Q: The target is 3-deoxy-7-phosphoheptulonate synthase from Bacillota, possibly a single domain of it: MSKLLCDKDTGDTIIVKVKDVEIGNKKKVVISGPCAVEDYDTMISIARQLKLCGVNILRGGAFKPRTSPYDFQGLGREGLEILKAVREEVNIPVSTEIMDTRDVEEALNYIDVIQIGSRNMYNYSLLKEVGKLKTPIILKRGISATINEWINAAEYILKEGNENVILCERGIRTFETYTRNTLDLNAVAFVKNNYRLPIIVDPSHGTGIRELVHPMSLASIAAGADGLIIESHINPELSISDANQTISMNTLSDIITDIKKLY

The starting minibinder is: DEEAYKLLIKIAEEYLKKAKKAGNKALAKAFLTLKNSAKFDLRIHRKNKKAGEPSPSKEFIKALLKELRRLLKRYAKSQKKKKKRR

Co-folded model of the target and the binder:
Amino acid sequence: MSKLLCDKDTGDTIIVKVKDVEIGNKKKVVISGPCAVEDYDTMISIARQLKLCGVNILRGGAFKPRTSPYDFQGLGREGLEILKAVREEVNIPVSTEIMDTRDVEEALNYIDVIQIGSRNMYNYSLLKEVGKLKTPIILKRGISATINEWINAAEYILKEGNENVILCERGIRTFETYTRNTLDLNAVAFVKNNYRLPIIVDPSHGTGIRELVHPMSLASIAAGADGLIIESHINPELSISDANQTISMNTLSDIITDIKKLY
Amino acid sequence: DEEAYKLLIKIAEEYLKKAKKAGNKALAKAFLTLKNSAKFDLRIHRKNKKAGEPSPSKEFIKALLKELRRLLKRYAKSQKKKKKRR
């Protein structure tokens, strides 16, 4: 077998630093926020409440990948400006998905973590581009990707010099139709046993069902995940996108309390 | 501290209704967000008190008051525009 830079035997466990937040260390990290950046008033209110309940990193989509070009595409540059303003006001690191290599350099002025979405796990040009940075990268598993394909996508980033890679399990497509995706918690345990990279779990996209987010968050931490990324909103039914999987701040607070009992 | 949160909730509810009557959807959403924020902060305050933990309620009340003042200015401005159009 060829050895990868991320193989467990090639070096020490990687701990990814986002400002003063450490992902892959003893403490479990929670990343949370709305699916999309909607406006400043909503985002600042969410961010304050996230900080109040112990969330470490704010997330919100400035650019939204959509099956239809007629669906809400995100606020774009305005969404980035809102994230930066909220980061400075609340003193919380911020993350957003970047889909286009042309947006990477500009985004660095506004955010602290780049997410590479499931649809872009195979976008090797984008992976190589973010691999030239020192910026932390959340690499979401492709919806039909094997663990091997996902690990090798991470290797594209590492090979370019960026070791600050966080794997994100967010559900794979199976024949099951009652949940949006099937959350592959086997992959969490497998990655922790075989690779140097931290791994987080997205039970929001993994299930697509608000009521399942809490139990699957607990299961993810029990399986060894280094943290969670969860869609939350002050008004979950009014979320611009992904309302069915977005949880309330009360549920999020309960998840954070309950996972602390596991580690 | 609970009294401050309850007052914030009451004022936010009042102006949510006013913004809805005025047809100002953006401002109605903002007051709804403020109301729900204050309700959540109150819940966390009560949880911390019950557990004997410190509660940073003064910091969060300050933040909610700052937001309330901003929204009230926006509401007043929108009402001046309506009066000028009539």
């Amino acid at each position: 077998m060829s050895k990868l830079l991320c193989d467990k035997d090639t070096g020490d466990t990687i701990i990814v630093k986002v400002k003063d937040v450490e992902i892959g260390n003893k403490k479990k990290v929670v990343i949370s926020g709305p699916c999309a950046v909607e406006d400043y008033d909503t985002m600042i209110s969410i961010a304050r409440q996230l900080k109040l309940c112990g969330v470490n990193i704010l997330r919100g989509g400035a650019f939204k990948p959509r099956t239809s070009p007629y669906d809400f595409q995100g606020l774009g540059r305005e969404g980035l400006e809102i994230l930066k303003a909220v980061r400075e006001e609340v003193n919380i690191p911020v993350s957003t998905e970047i889909m286009d290599t042309r947006d990477v350099e500009e985004a660095l002025n506004y955010i602290d973590v780049i997410q590479i979405g499931s649809r872009n796990m195979y976008n090797y040009s984008l992976l190589k581009e973010v691999g030239k940075l020192k910026t932390p990268i959340i690499l979401k598993r492709g919806i039909s990707a094997t663990i091997n394909e996902w690990i090798n996508a991470a290797e594209y980033i590492l090979k370019e010099g960026n070791e600050n890679v966080i794997l994100c399990e967010r559900g794979i497509r199976t024949f099951e139709t009652y949940t949006r995706n099937t959350l592959d918690l086997n992959a969490v345990a497998f990655v922790k046993n075989n690779y140097r990279l931290p791994i987080i779990v997205d039970p929001s996209h993994g299930t697509g069902i608000r009521e399942l987010v809490h139990p699957m968050s607990l299961a993810s931490i029990a399986a060894g995940a280094d943290g969670l990324i969860i869609e939350s909103h002050i008004n979950p039914e009014l979320s611009i996108s992904d309302a069915n999987q977005t949880i309330s701040m009360n549920t999020l607070s309960d998840i954070i309390t309950d996972i602390k009992k596991l580690y | 501290d609970e009294e401050a949160y309850k007052l914030l909730i009451k004022i936010a509810e009042e102006y949510l209704k006013k913004a809805k009557k005025a047809g100002n959807k953006a401002l109605a959403k903002a007051f709804l967000t403020l109301k729900n924020s204050a309700k959540f902060d109150l819940r966390i305050h009560r949880k911390n008190k019950k557990a004997g933990e410190p509660s940073p309620s003064k910091e969060f009340i300050k933040a909610l008051l700052k937001e309330l003042r901003r929204l009230l200015k926006r509401y007043a401005k929108s009402q001046k525009k309506k009066k000028k159009r009539r």

A: Every structure and binding outcome here is a computed prediction, not a measurement.

Q: Does the binder mutation R70W reduce binding to the target?

A: Yes, it is predicted to. Neither the start nor this helix 3 mutant settles into a reliable pose, so contacts cannot explain the drop. The start remains the running best.

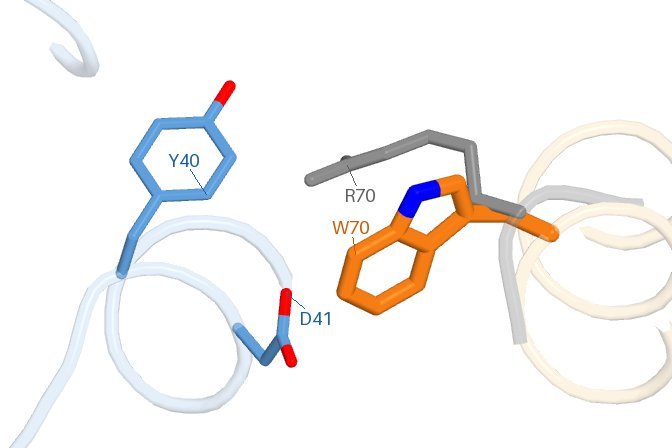
R70W near target Y40 and D41, with the old side chain gray, the new one orange and target residues blue. In every panel, a dashed line is a polar contact in that particular model; the description keeps to bonds found in a majority of the models.

Q: Would the F40M mutant be a stronger or a weaker candidate?

A: Weaker, the predictions suggest, so phenylalanine stays. A flexible chain replaces an aromatic ring on helix 2, but the pose is uncertain with either, leaving the cause unclear.

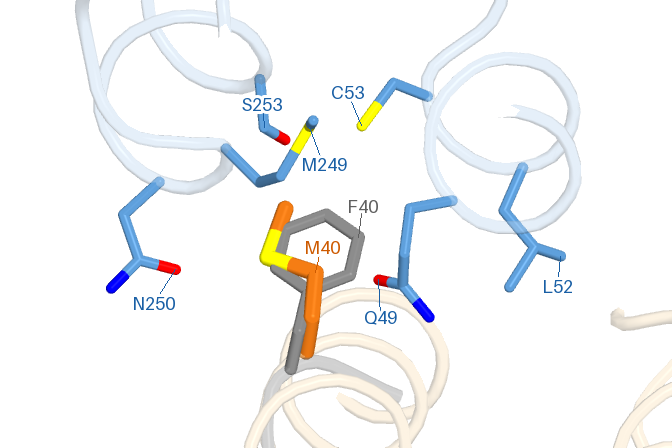
F40M with target Q49, L52, C53, M249, N250 and S253.

Q: How should A63I rank against the running best?

A: Above it in predicted binding. A credible pose emerges, with the binder's I63, on helix 3, resting against target R48. The larger hydrophobic side chain plausibly reaches the nonpolar part of that arginine better than alanine can. A63I is carried forward.

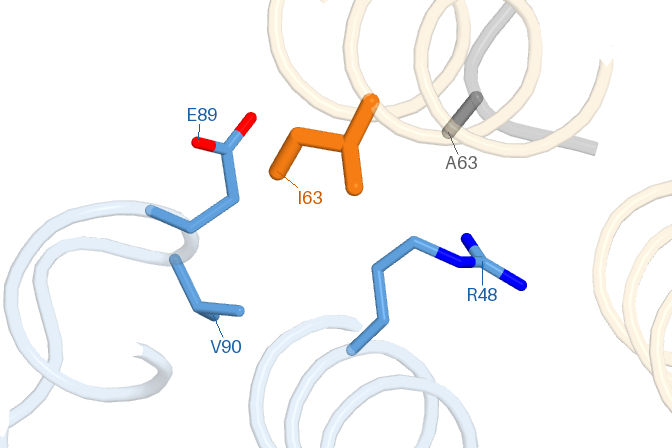
A63I with target R48, E89 and V90.

Q: Does F40Y reduce binding?

A: Yes, by a large predicted margin. The binder's F40 nestles against target Q49, L52, M249 and N250, whereas tyrosine leaves no dependable pose. This partly nonpolar site may accommodate an added hydroxyl poorly.

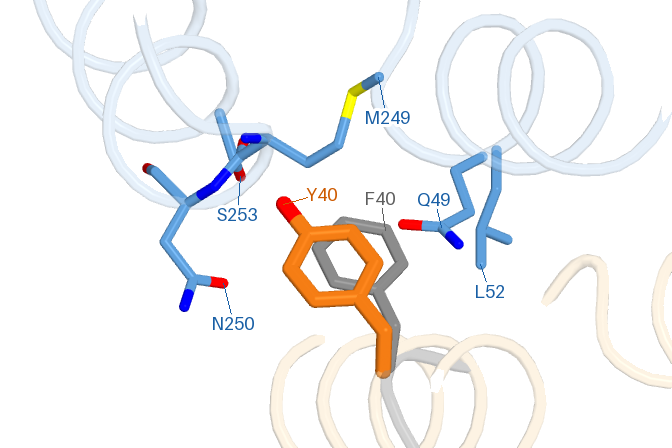
F40Y, laid onto the earlier design's pose, with target Q49, L52, M249, N250 and S253.

Q: Would L64D make a stronger or a weaker candidate?

A: A weaker one, as modelled. The binder's L64, on helix 3, lies against target R48, and with aspartate the pose becomes uncertain. An acid might seem a natural partner for arginine, but leucine's nonpolar bulk and helix preference probably matter more.

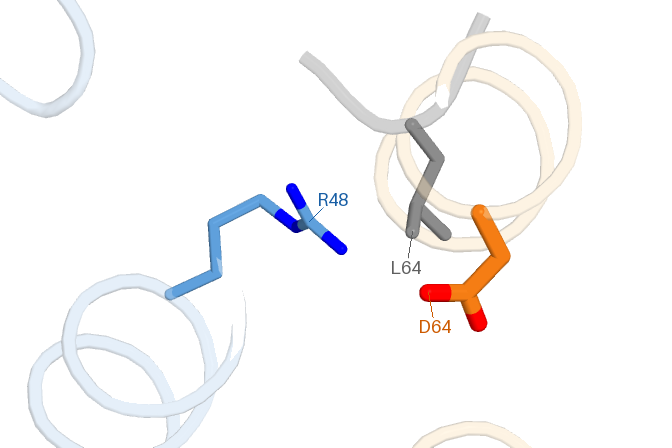
L64D beside target R48.

Q: Where should E59I rank against the running best?

A: Below it in predicted binding. The binder's E59, also on helix 3, forms a salt bridge with target K51. Isoleucine cannot supply that charge pairing, which may be why the mutant has no clear placement.

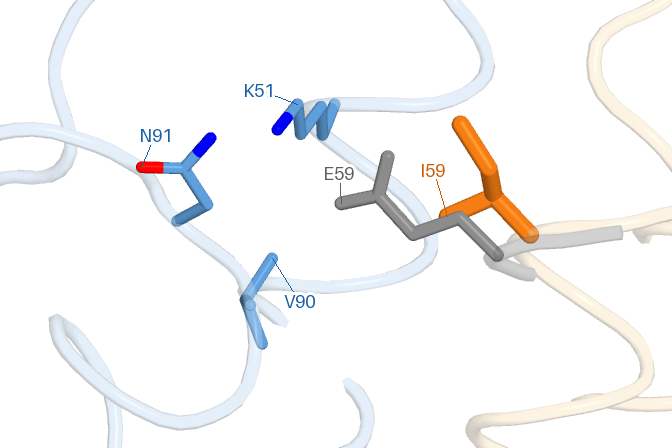
E59I, laid onto the earlier design's pose, with target K51, V90 and N91.

Q: Does I44T reduce binding?

A: Yes, computed binding falls. The binder's I44, on helix 2, meets target L52, and threonine leaves the pose unresolved. Being smaller and more polar, it probably covers that leucine less well.

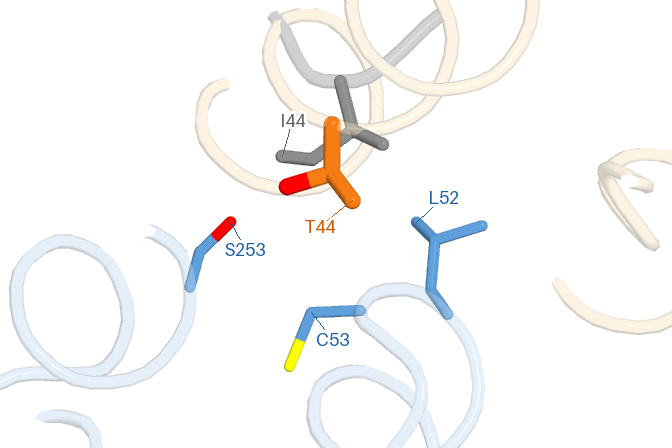
I44T with target L52, C53 and S253.

Q: Would A26K together with R43Y give a stronger or a weaker candidate?

A: A stronger one by prediction, and both helix 2 mutations are kept. Binder position 26 has no lasting target contact before or after. R43 hydrogen-bonds to target N250, while Y43 lies against N250 and hydrogen-bonds to target D254. The binder's K47 also gains a hydrogen bond to the backbone of target S253. Tyrosine's ring and hydroxyl seem suited to this polar patch, but neither mutation can be credited alone.

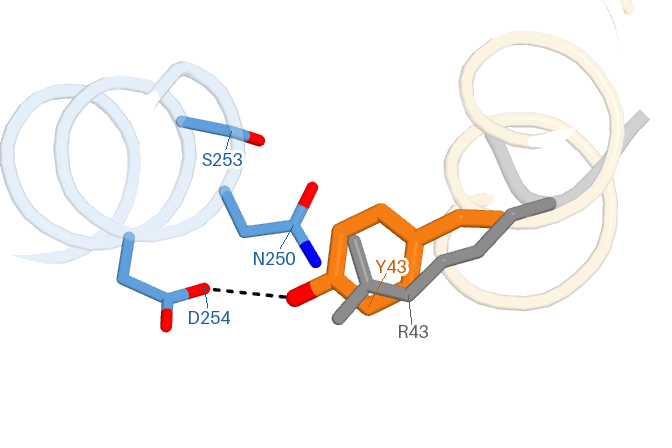
R43Y with target N250, S253 and D254.

Q: How should I44M rank against the running best?

A: Lower, according to the prediction. Both side chains contact target L52, so the contacts do not explain the difference, and isoleucine stays.

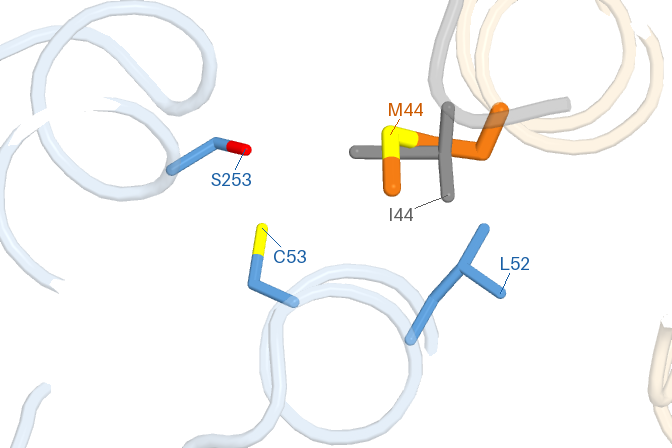
I44M with target L52, C53 and S253.

Q: Does K29F reduce binding?

A: Yes, in the model it does. The binder's K29, on helix 2, only grazes target D39 and T42. Phenylalanine brushes target E38, T42, N235 and L238, and the binder's R70 loses contact with target Y40. The ring apparently finds no firm seat on this largely polar, acidic edge.

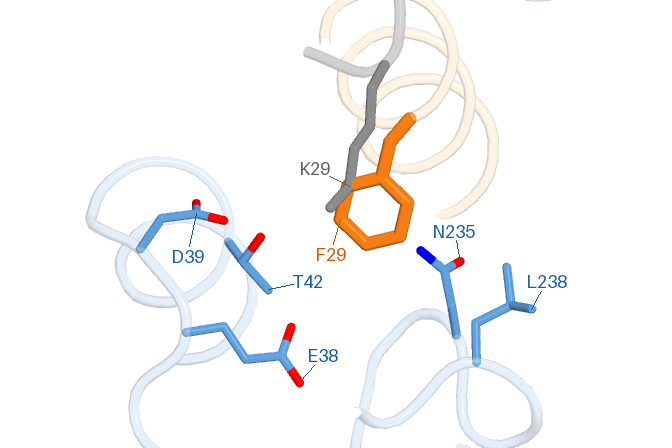
K29F with target E38, D39, T42, N235 and L238.

Q: Would Y43P with I63V be a stronger or a weaker candidate?

A: Weaker, going by the prediction. Proline gives up Y43's contacts with target N250 and D254. V63 keeps target R48 and adds target I44 and E89, and the binder's E59 regains its salt bridge with target K51. However, binder S37, F40 and K47 lose contacts with target S45, N250 and the S253 backbone, respectively. Proline may distort helix 2, though its effect cannot be separated from valine's.

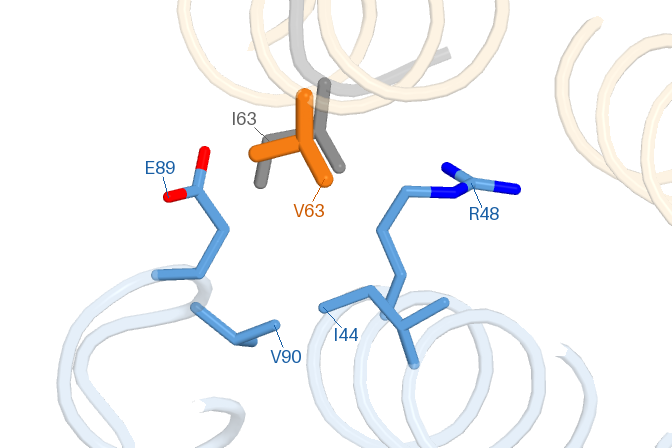
I63V with target I44, R48, E89 and V90.

Q: How should F60I rank against the running best?

A: Higher in predicted binding, so it is carried forward. On helix 3, F60 touches target K51 and L52, while I60 touches only L52. On helix 2, L32 gains contact with target N235, and N36 with target I234. The binder's S37 trades hydrogen bonds with target S45 and R48 for a backbone one with Q49, and its F40 leaves target L52. The smaller side chain may let helix 2 seat more favorably.

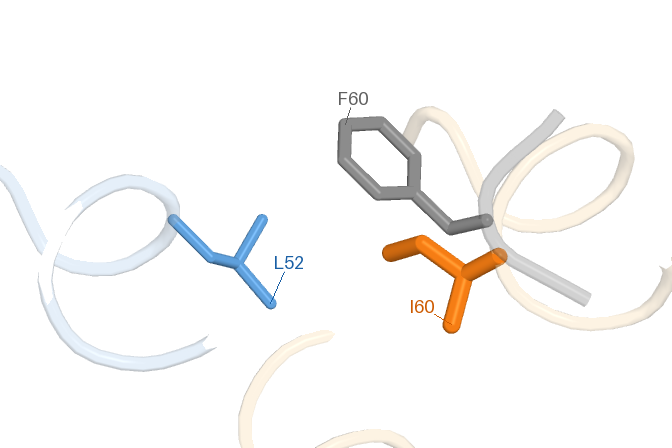
F60I near target L52, with the old binder laid onto the new pose.

Q: Does combining L32Q and K47H reduce binding?

A: Yes, the predicted loss is large. Glutamine drops L32's contact with target N235. The binder's K47 hydrogen-bonds to target S253 and T257 and forms a salt bridge with D254, whereas the shorter, mostly neutral histidine just skims T257. The pose shifts: binder S37 and D41 find new contacts around target R48, Q49 and L52, but binder K29 parts from target E38, and N36 from target I234 and N235. Losing lysine's network is a likely cause, though either mutation could contribute.

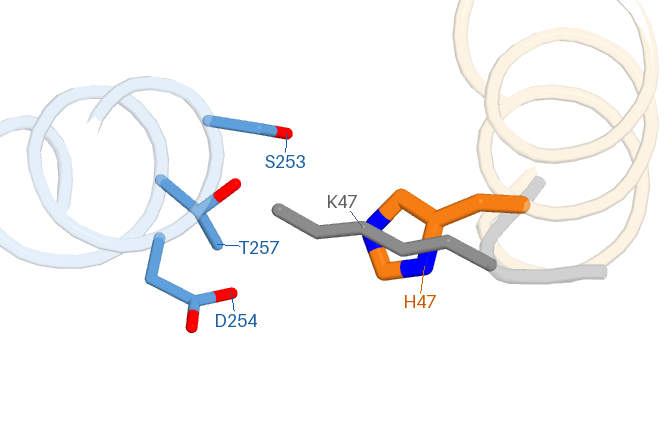
K47H with target S253, D254 and T257.

Q: Would D41Y be a stronger or a weaker candidate?

A: Much stronger, as computed, and it joins the running best. The binder's D41, on helix 2, hardly reaches target Q49 and L52, while tyrosine packs against both. The binder's Y43 also settles against target D254, although N36, S37 and I60 each lose a contact. A broad ring probably covers the exposed leucine and its neighbor better than a short, charged side chain.

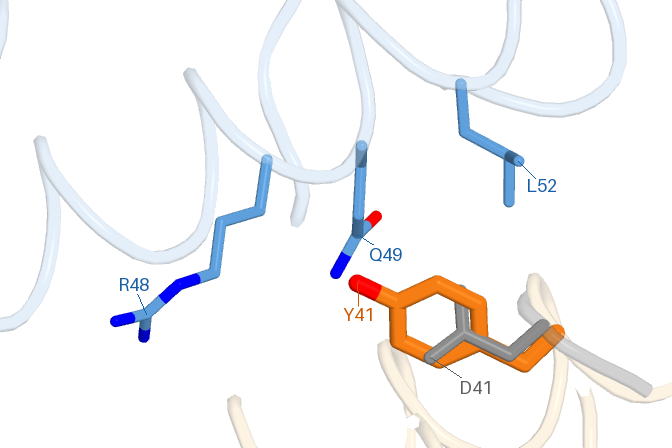
D41Y with target R48, Q49 and L52.

Q: Where should F40N rank against the running best?

A: Beneath it in predicted binding. The binder's F40 now sits among target Q49, C53, M249 and N250. Asparagine hydrogen-bonds to Q49 but packs only against M249. Binder I44 gains target C53, while binder K29 loses its salt bridge with target D39 and K47 its packing against target T257. Given the methionine and tyrosine results too, this site seems to prefer a plain nonpolar ring.

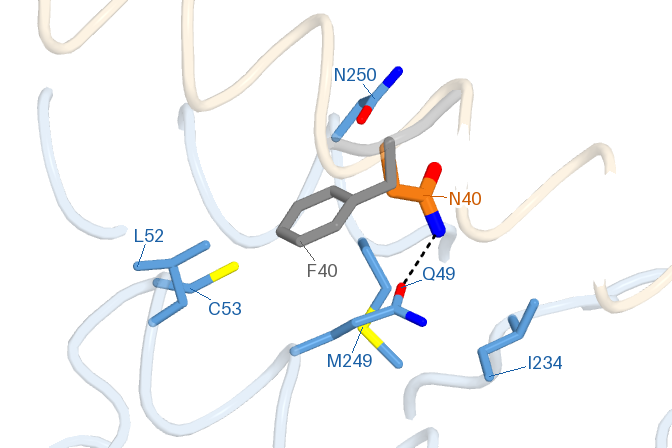
F40N with target Q49, L52, C53, I234, M249 and N250.

Q: Does K29N with I44Y reduce binding?

A: No, predicted binding roughly holds, and the running best is unchanged. The binder's K29 by now forms salt bridges with target E38 and D39, whereas asparagine only lightly touches target N235 and L238. Y44 keeps isoleucine's contact with target L52 and adds a hydrogen bond to its backbone. A loss and a gain may cancel, or both mutations may matter little.

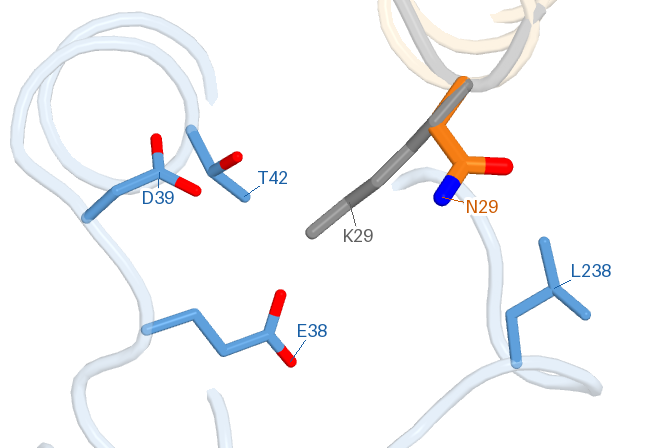
K29N with target E38, D39, T42 and L238.

Q: Which design is best overall?

A: The one carrying A26K, D41Y, R43Y, F60I and A63I. It has a confidently modelled interface and far better predicted binding than the start: DEEAYKLLIKIAEEYLKKAKKAGNKKLAKAFLTLKNSAKFYLYIHRKNKKAGEPSPSKEIIKILLKELRRLLKRYAKSQKKKKKRR

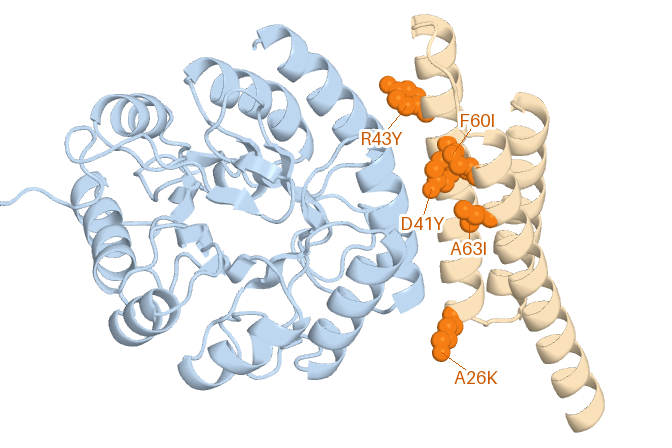
The final complex, with the target pale blue, the binder pale orange and side chains that differ from the start as orange spheres.

Q: What does this target want from a binder?

A: The predictions favor an interface carried by helix 2, with a nonpolar center and polar flanks. Centrally, they favor binder F40 among target Q49, C53, M249 and N250, an aromatic at 41 over Q49 and L52, and isoleucine, or possibly tyrosine, at 44 against L52.

On one flank, binder Y43 and K47 supply hydrogen bonds and positive charge around target S253, D254 and T257, though both were changed only in paired mutations. On the other, binder L32 and T33 cover target N235 and I234, and T33, N36 and S37 hydrogen-bond to target N235 or Q49. Binder K29 and R70 pair with target acids, though K29 may be replaceable. Helix 3 fares best with E59, I60, I63 and L64, even though these lack steady target contacts in the final model.

The predictions disfavor methionine, tyrosine or asparagine at binder position 40, threonine or methionine at 44, bulky aromatics at 29 or 70, isoleucine at 59 and aspartate at 64, along with the pairs Y43P with I63V and L32Q with K47H.